Reading mutations in a minibinder against Arcobacter ferric uptake regulation protein

The surface this binder covers on the ferric uptake regulation protein from Arcobacter runs along the target's N-terminal helices, across several loops and onto a helix nearer the C-terminus. It mixes aromatic and aliphatic side chains with plenty of lysines. The binder is a 65-residue chain with two helices.

Target sequence: MPEKNELQFNNLLKKYRQHFKNLRLKNTIQKDYLLKTLYYSESHLSAEKLTKELKAQYKINISITTVYKILKLFEELKIVKCLKVLENAKFYELNFSNHNHLICNSCHTIIEFKDQVIEKKQLSIAKSNNYILKDNVMTIYGLCPKCQK

Starting binder: SDEDLSPDDKISEKIMNDMFDILHRRGKRLYRYLVEEGVSEEDALQYSLIRMEKNMNILLIHFSL

Folding the sequences together gives this model.
């Protein structure tokens, strides 16, 4: 990476660290640890599993009702996104990564993936239509090997 | 100049800075991916910085409520 380009990434980091220093923190520790749990899980979690993980990993006793309220707030703020896999089964993941989902129609297993060729094609499509690509979402549905038997 | 942060505010600051560091690394990794796949350095830089800034704004909004 050219040094001038790396400097732009470093300058953006400095900008946002400075914005954070200028804020008054009114957040609750429950929200912060919920965010941390989602990040280190590397995948999607249900509200029930998030509640259990908060207690197990961080000793935070939190009602499932409060977890639902925080997740709803995070979804409205686009911090997380909700994946609806079964009729009433909801799973949550951080909206920070540009990753796509492969979902089994039968057992509802979710595989997260990133693919450089797909990202390049999406960027090419946006550029050829004179768009600046800001975001993308892709979900692929099929049958996993276990459910093919 | 918030040297009198509460213990909870210090934990929040640590988590936020860790998340910013992660988004910074992911932005640079995305740039390298795109260049390796034949995207011009200019386009790879523009897209990767837009993505990094979007994610940092989402995170900043969480802590400004």
């Amino acid at each position: 990476m050219p040094e001038k380009n790396e400097l732009q990434f470093n300058n953006l980091l400095k900008k946002y660290r400075q914005h954070f220093k200028n804020l008054r923190l009114k957040n609750t520790i429950q929200k912060d640890y919920l965010l941390k749990t989602l990040y280190y899980s590397e995948s999607h979690l249900s509200a029930e599993k998030l509640t259990k993980e908060l207690k197990a990993q961080y000793k935070i006793n939190i009602s499932i009702t409060t977890v639902y309220k925080i997740l709803k707030l995070f979804e409205e703020l686009k911090i997380v996104k909700c994946l609806k896999v079964l009729e009433n089964a909801k799973f949550y993941e951080l909206n920070f990564s540009n990753h796509n989902h492969l979902i089994c129609n039968s057992c509802h297993t979710i595989i997260e993936f990133k693919d450089q060729v797909i990202e390049k094609k999406q960027l090419s499509i946006a550029k050829s239509n004179n768009y600046i690509l800001k975001d993308n979402v892709m979900t692929i549905y099929g049958l996993c090997p276990k459910c093919q038997k | 100049s918030d040297e009198d942060l509460s213990p909870d505010d210090k934990i929040s600051e640590k988590i936020m800075n860790d998340m910013f560091d992660i988004l910074h690394r992911r932005g640079k990794r995305l740039y390298r991916y795109l260049v390796e796949e034949g995207v011009s350095e200019e386009d790879a830089l523009q897209y990767s910085l837009i993505r990094m800034e979007k994610n940092m704004n989402i995170l900043l909004i969480h802590f400004s409520l």

All structures and binding outcomes here are computed, not measured. Each variant is built on the best design so far, the incumbent, and compared with it.

E37Y+Q46R+K54R against the target: strongly unfavorable, by prediction. In the starting binder, Glu37 meets target Gln116 and Lys120, Gln46 grazes target Ile132, and Lys54 forms a salt bridge with target Asp135. The variant cannot be placed reliably, so no one mutation takes the blame.

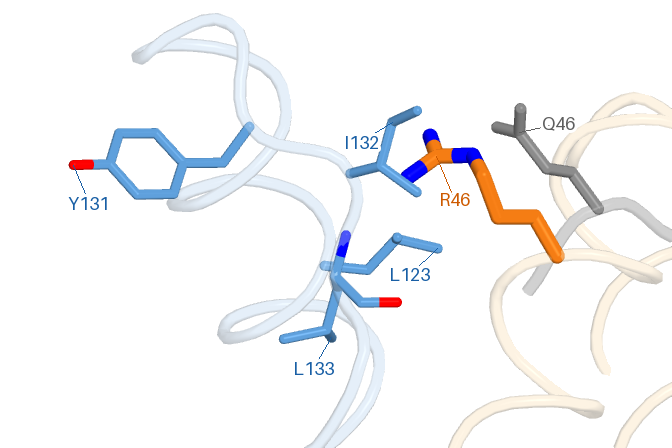
Q46R overlaid on the earlier pose near target Ile132, with the old side chain gray, the new one orange and target residues blue. These views use one predicted model apiece and draw its polar contacts as dashes; a bond that most other predictions lack is treated as absent in the text.

What L49Y produces is much weaker predicted binding. Binder Leu49, in the second helix, rests against target Gln8 and Phe9. There is no trustworthy pose for the tyrosine, but its larger, rigid ring plausibly fails to fit a space that suits leucine.

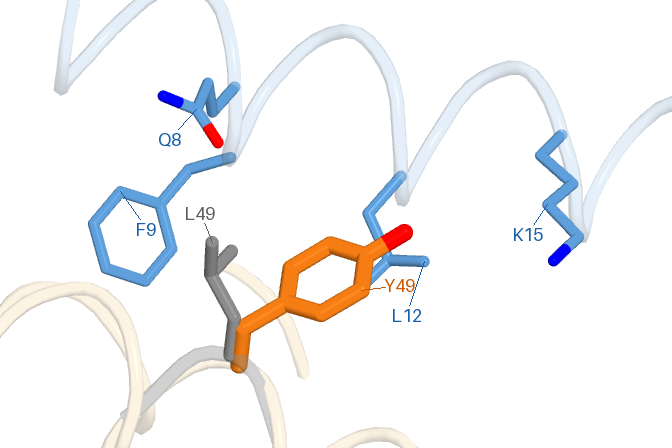
L49Y overlaid on the earlier pose near target Gln8, Phe9 and Leu12.

So here's the deal with D9G: it is predicted to bind far worse. Binder Asp9 touches target Leu25, and with glycine the docking becomes uncertain. Glycine's flexibility may loosen the first helix, which could matter more than the contact itself.

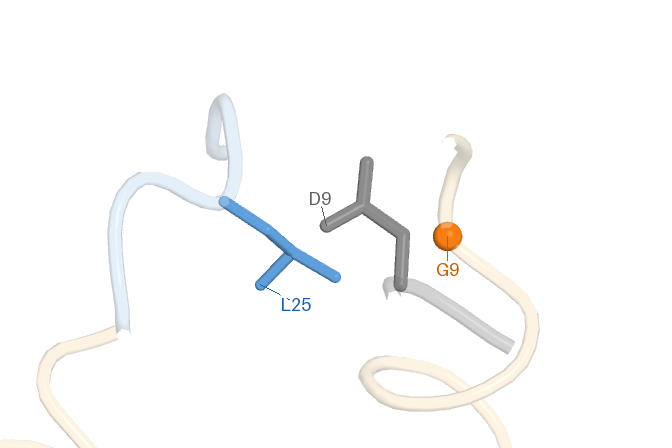
D9G overlaid on the earlier pose beside target Leu25.

The prediction for Y31I+E37Y+F63E: strongly unfavorable. Binder Tyr31 lies against target Met1 and Phe9 and hydrogen-bonds to Asn5, binder Glu37 meets target Gln116, and binder Phe63 nestles among target Phe20, Asp32 and Leu35. No dependable pose emerges. Glutamate looks ill suited to greasy neighbors and an aspartate, though the other mutations may also hurt.

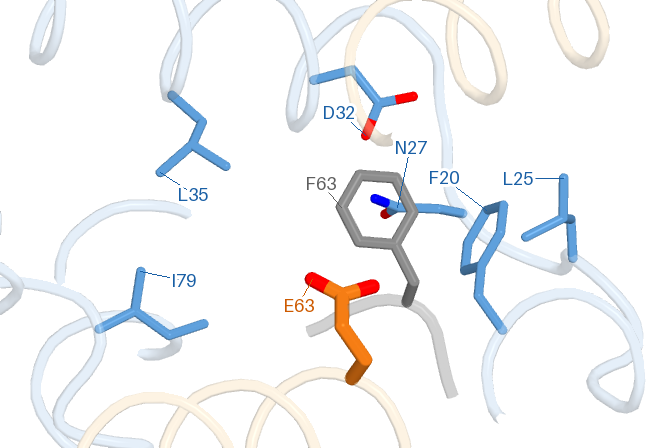
F63E overlaid on the earlier pose among target Phe20, Asp32 and Leu35.

What D21A+K54Y+L65K produces is essentially unaltered predicted binding. Binder Ala21 gives up a salt bridge to target Arg17, binder Tyr54 trades the one to target Asp135 for packing against Lys134, and binder Lys65 lets go of target Leu77. Those contacts seem dispensable, or else shifts elsewhere compensate. The start remains the incumbent.

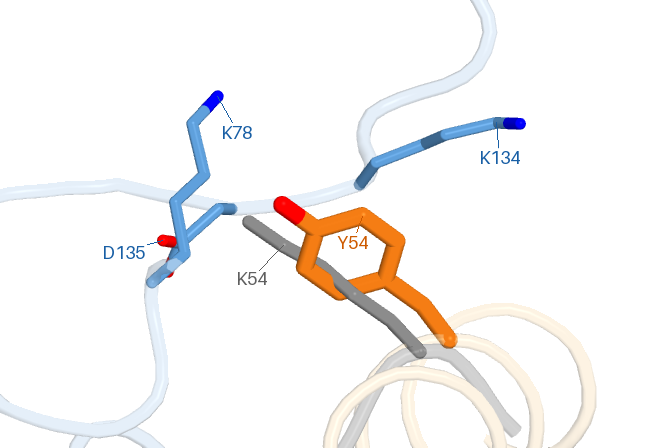
K54Y with target Lys78, Lys134 and Asp135.

Here's the deal with F20M: it is predicted to bind far better. The binder's phenylalanine, in the first helix, contacts target Tyr16 and Arg17; methionine keeps both and also reaches the target's own Phe20. A flexible hydrophobic chain probably follows this aromatic patch better than a stiff ring does. Among other shifts, binder Leu59 also gains contact with target Phe20. F20M is carried forward.

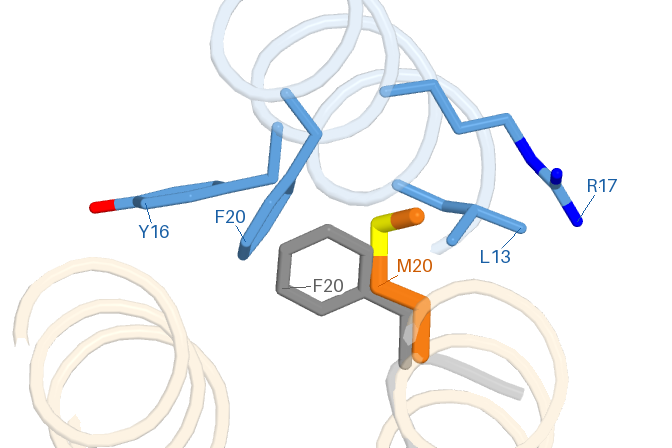
F20M with target Tyr16, Arg17 and Phe20.

R26L+D43Q+L60I against the target: computed to be strongly unfavorable. In the incumbent, Arg26 skims target Tyr39 and Phe96, Asp43 pairs with target Lys127, and Leu60 leans on target Phe20 and Leu23. The variant removes two charges and adds branching next to the helix backbone, but without a credible pose the cause stays open.

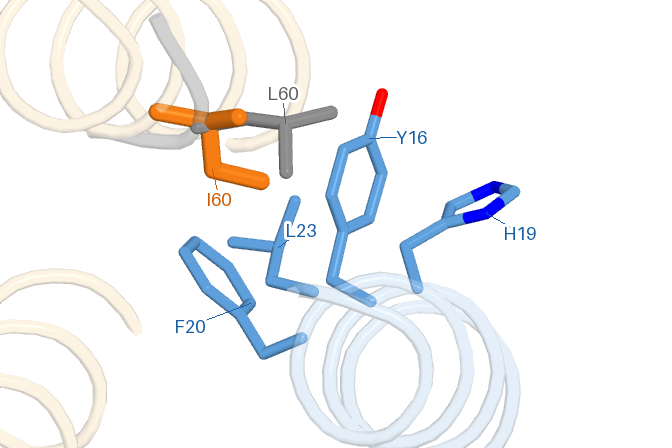
L60I overlaid on the earlier pose near target Phe20 and Leu23.

What M16Y produces is much weaker modelled binding. Binder Tyr16 keeps the methionine's contact with target Phe20, adds packing against target Tyr16 and hydrogen-bonds to that residue's backbone. However, binder Met20, one turn away, loses target Arg17 and Phe20. The ring seems to win its contacts by crowding out a valuable neighbor.

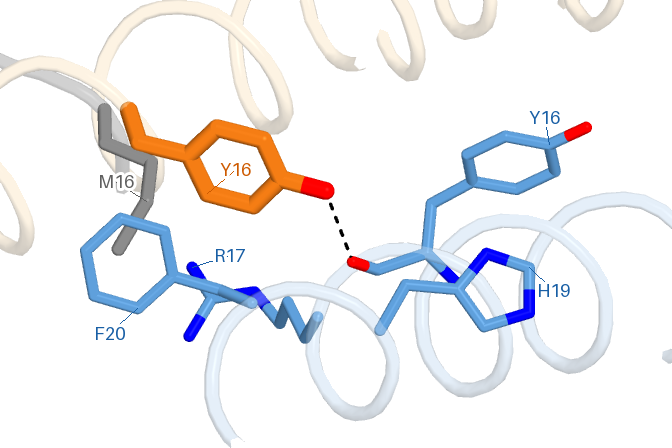
M16Y with target Tyr16, Arg17 and Phe20.

So here's the deal with Y33Q+N57V+S64Y: it is expected to bind far worse. Binder Gln33 hardly reaches target Gln116, where the tyrosine rested, and binder Val57 cannot keep asparagine's hydrogen bond to target Tyr16. Binder Tyr64 turns a glancing contact into hydrogen bonds with the backbone of target Leu23 and Arg24, yet the combination still loses.

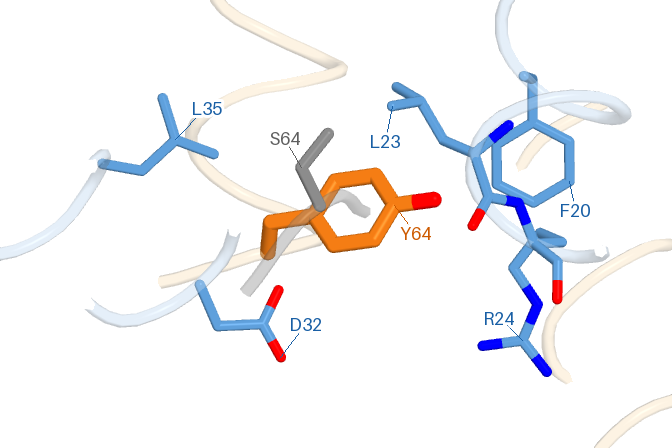
S64Y, with the old binder overlaid on the new pose, near target Leu23, Arg24 and Leu35.

R32K against the target: no appreciable predicted effect. Binder Arg32, in the first helix, only brushes target Met1, while lysine settles against it. The charge is unchanged, and touching a chain terminus probably buys little. The mutation is not kept.

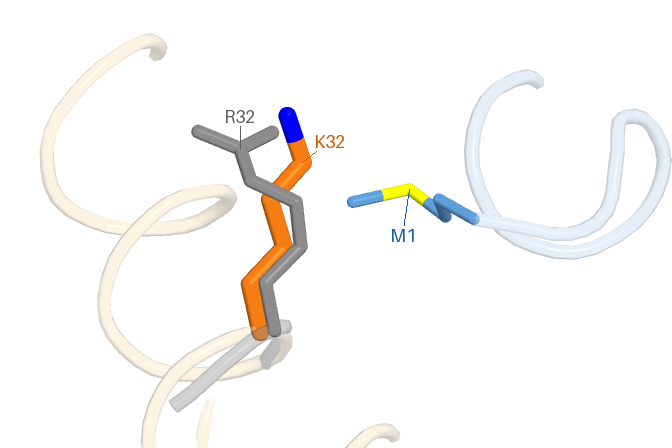
R32K beside target Met1.

What D9Q+E13R+Y33E produces is tighter predicted binding. Binder positions 9 and 13 go from marginal contact to resting on target Leu25, with Gln9 hydrogen-bonding to its backbone and Arg13 to that of target Phe20. Binder Glu33 keeps the tyrosine's packing against target Gln116, adds a hydrogen bond to it and forms a salt bridge with target Lys114. Longer reach and complementary charge may both help, but the credit cannot be divided. All three join F20M in the incumbent.

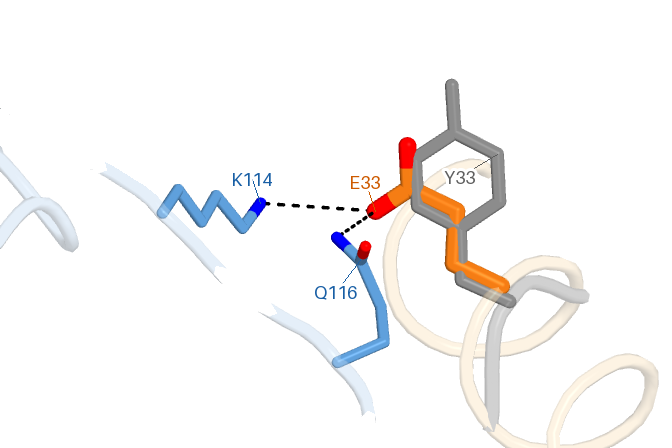
Y33E with target Lys114 and Gln116.

The deal with L59I is that it is predicted to bind worse. Binder Leu59, in the second helix, spans target Phe20 and Phe96, whereas isoleucine holds only Phe20. Binder Arg51 also loses its links to target Asn98 and Asp135. Moving the branch toward the backbone apparently spoils the fit between the rings.

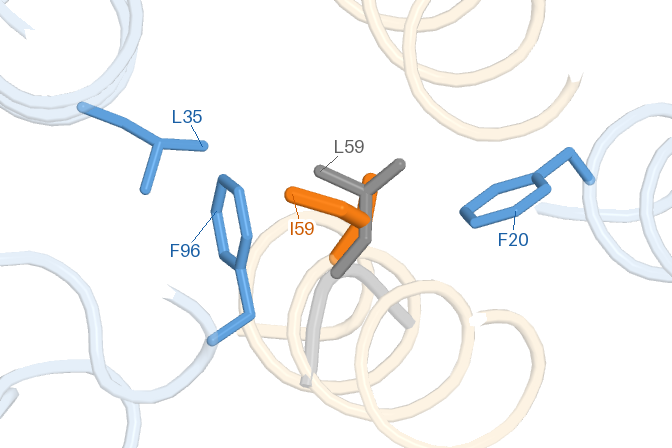
L59I with target Phe20, Leu35 and Phe96.

D43Q against the target: about neutral, as computed. The binder swaps its salt bridge with target Lys127 for a hydrogen bond to the backbone of target Leu123, while touching both residues. That looks like an even trade, and Asp43 stays. It also points to R26L or L60I as the likelier trouble in the earlier triple.

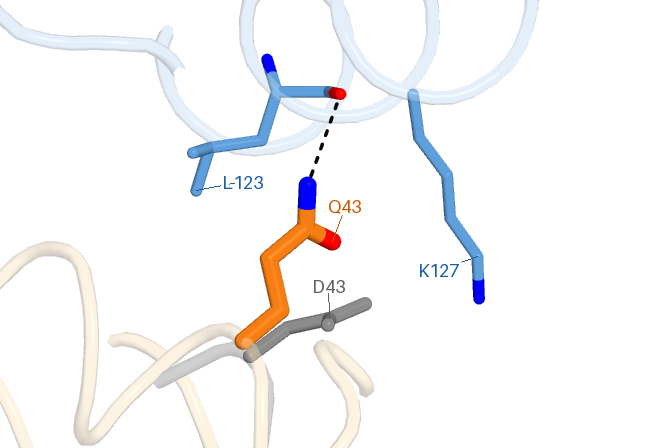
D43Q with target Leu123 and Lys127.

What E37D+K54Q+I58R produces is much weaker predicted binding. The binder's shorter Asp37 stops packing against target Val117 and Lys120, and its Gln54 loses the salt bridge to target Asp135. Binder Arg58 hydrogen-bonds to the backbone of target Lys78 and Asn95 but abandons isoleucine's hydrophobic partner, target Ile79. Since the K54Y combination tolerates losing the same bridge, positions 37 and 58 are the stronger suspects.

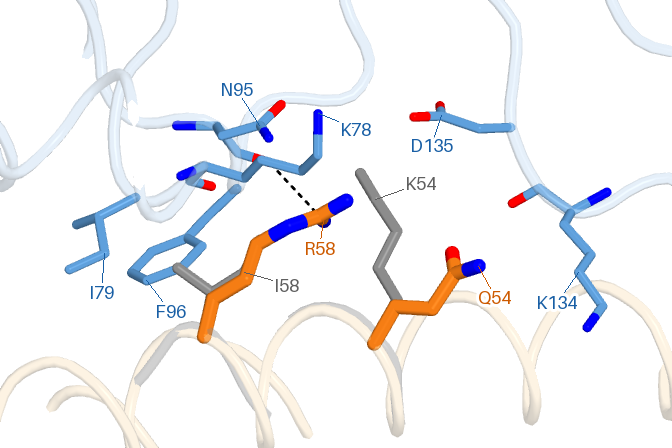
I58R and K54Q with target Lys78, Ile79, Asn95 and Asp135.

So here's the deal with G27M+L45W+L49G: its modelled binding is worse. Binder Met27 gains packing against target Phe9, and binder Trp45 keeps that partner while exchanging target Asn5 for Gln8. Binder Gly49 forfeits leucine's hold on target Gln8 and Phe9, and contacts with target Met1 and Pro2 slip elsewhere. Nearby bulk may be a poor substitute for a well-placed leucine.

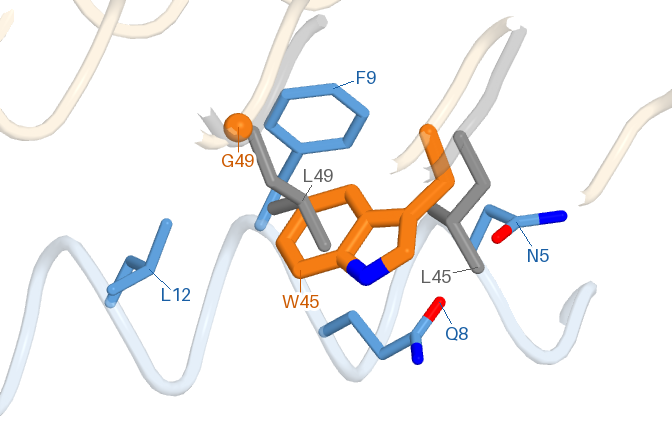
L45W and L49G with target Asn5, Gln8, Phe9 and Leu12.

The prediction for L59M: unfavorable. Like isoleucine, binder Met59 keeps target Phe20 and loses Phe96, and binder Met19 comes off that ring too. Two hydrophobic replacements faltering alike suggest that leucine's particular shape matters here.

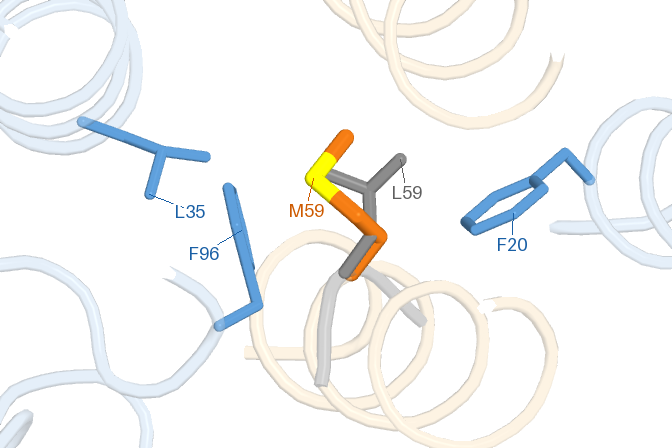
L59M with target Phe20, Leu35 and Phe96.

What V39R+N55I+L59V produces is much weaker computed binding. Val39, in the binder's loop, sits against target Lys120 and Leu123, while arginine finds no lasting partner, perhaps repelled by the lysine. Binder Ile55 keeps target Phe96 and adds Tyr39. Binder Val59 also reaches target Tyr39 but drops Phe96, echoing the other replacements there, though its share of the loss is unknown.

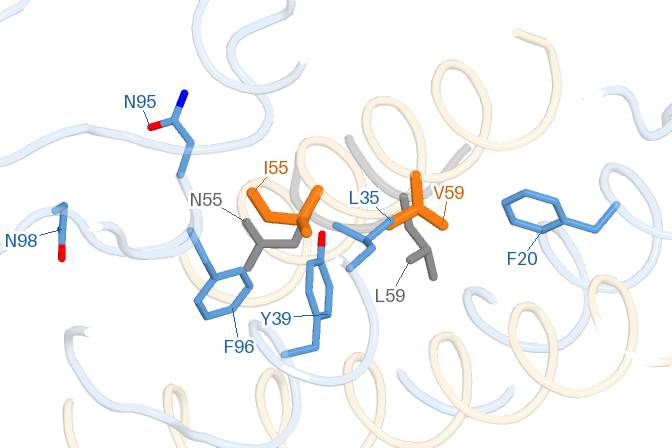
N55I and L59V with target Phe20, Tyr39 and Phe96.

Here's the deal with M16D+E41H+F63Q: it is predicted to bind far worse. The incumbent's Met16 and Phe63 both press on target Phe20, and its Glu41 touches target Pro2. The variant docks differently, with binder Asp16 and Gln63 at target Lys69 and binder His41 lacking a stable partner. Making two hydrophobic residues polar probably undermines the original placement.

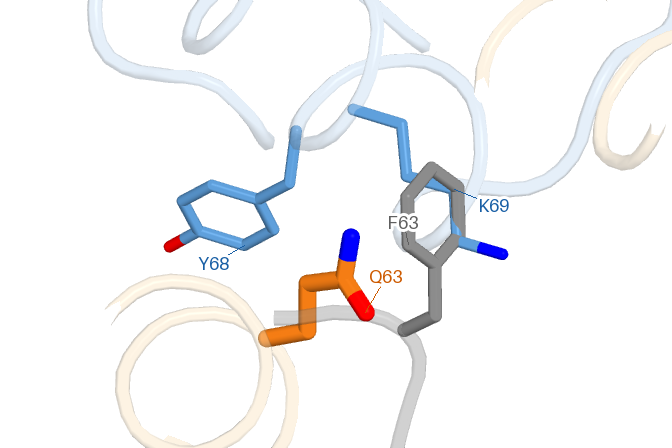
F63Q, with the old binder overlaid on the new pose, near target Tyr68 and Lys69.

The best design overall carries D9Q+E13R+F20M+Y33E. It is predicted to bind far better than the start, with a confidently modelled interface.

Final binder: SDEDLSPDQKISRKIMNDMMDILHRRGKRLYRELVEEGVSEEDALQYSLIRMEKNMNILLIHFSL

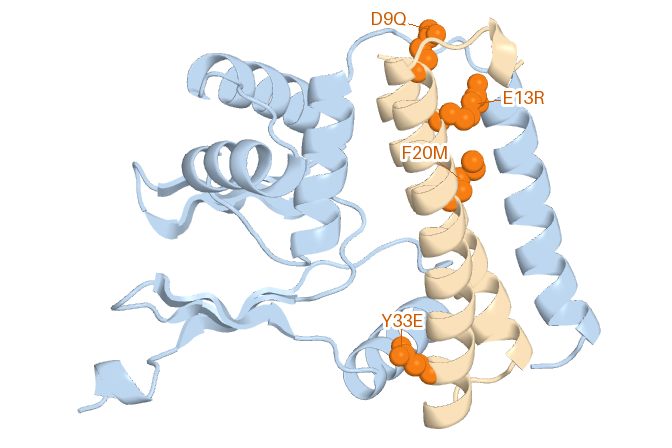
The final complex, with the target pale blue, the binder pale orange and side chains that differ from the start as orange spheres.

What the predictions favor is a closely fitted hydrophobic center around target Tyr16, Phe20 and Phe96. On the binder, single mutations support methionine over phenylalanine at 20, methionine over tyrosine at 16, and leucine over isoleucine or methionine at 59. They also support leucine over tyrosine at 49, facing target Gln8 and Phe9. Binder Val39, Ile58 and Phe63 look worth keeping, though that evidence comes only from combinations.

Around this center, the predictions favor binder Gln9, Arg13 and Glu33 as a set, reaching the target's backbone and its Lys114, while the salt bridges from binder positions 21, 43 and 54 appear negotiable. They argue against glycine at helical contact positions, large rings that crowd their neighbors, and polar or charged residues on the hydrophobic patches. A new contact needs to be weighed against whatever it displaces.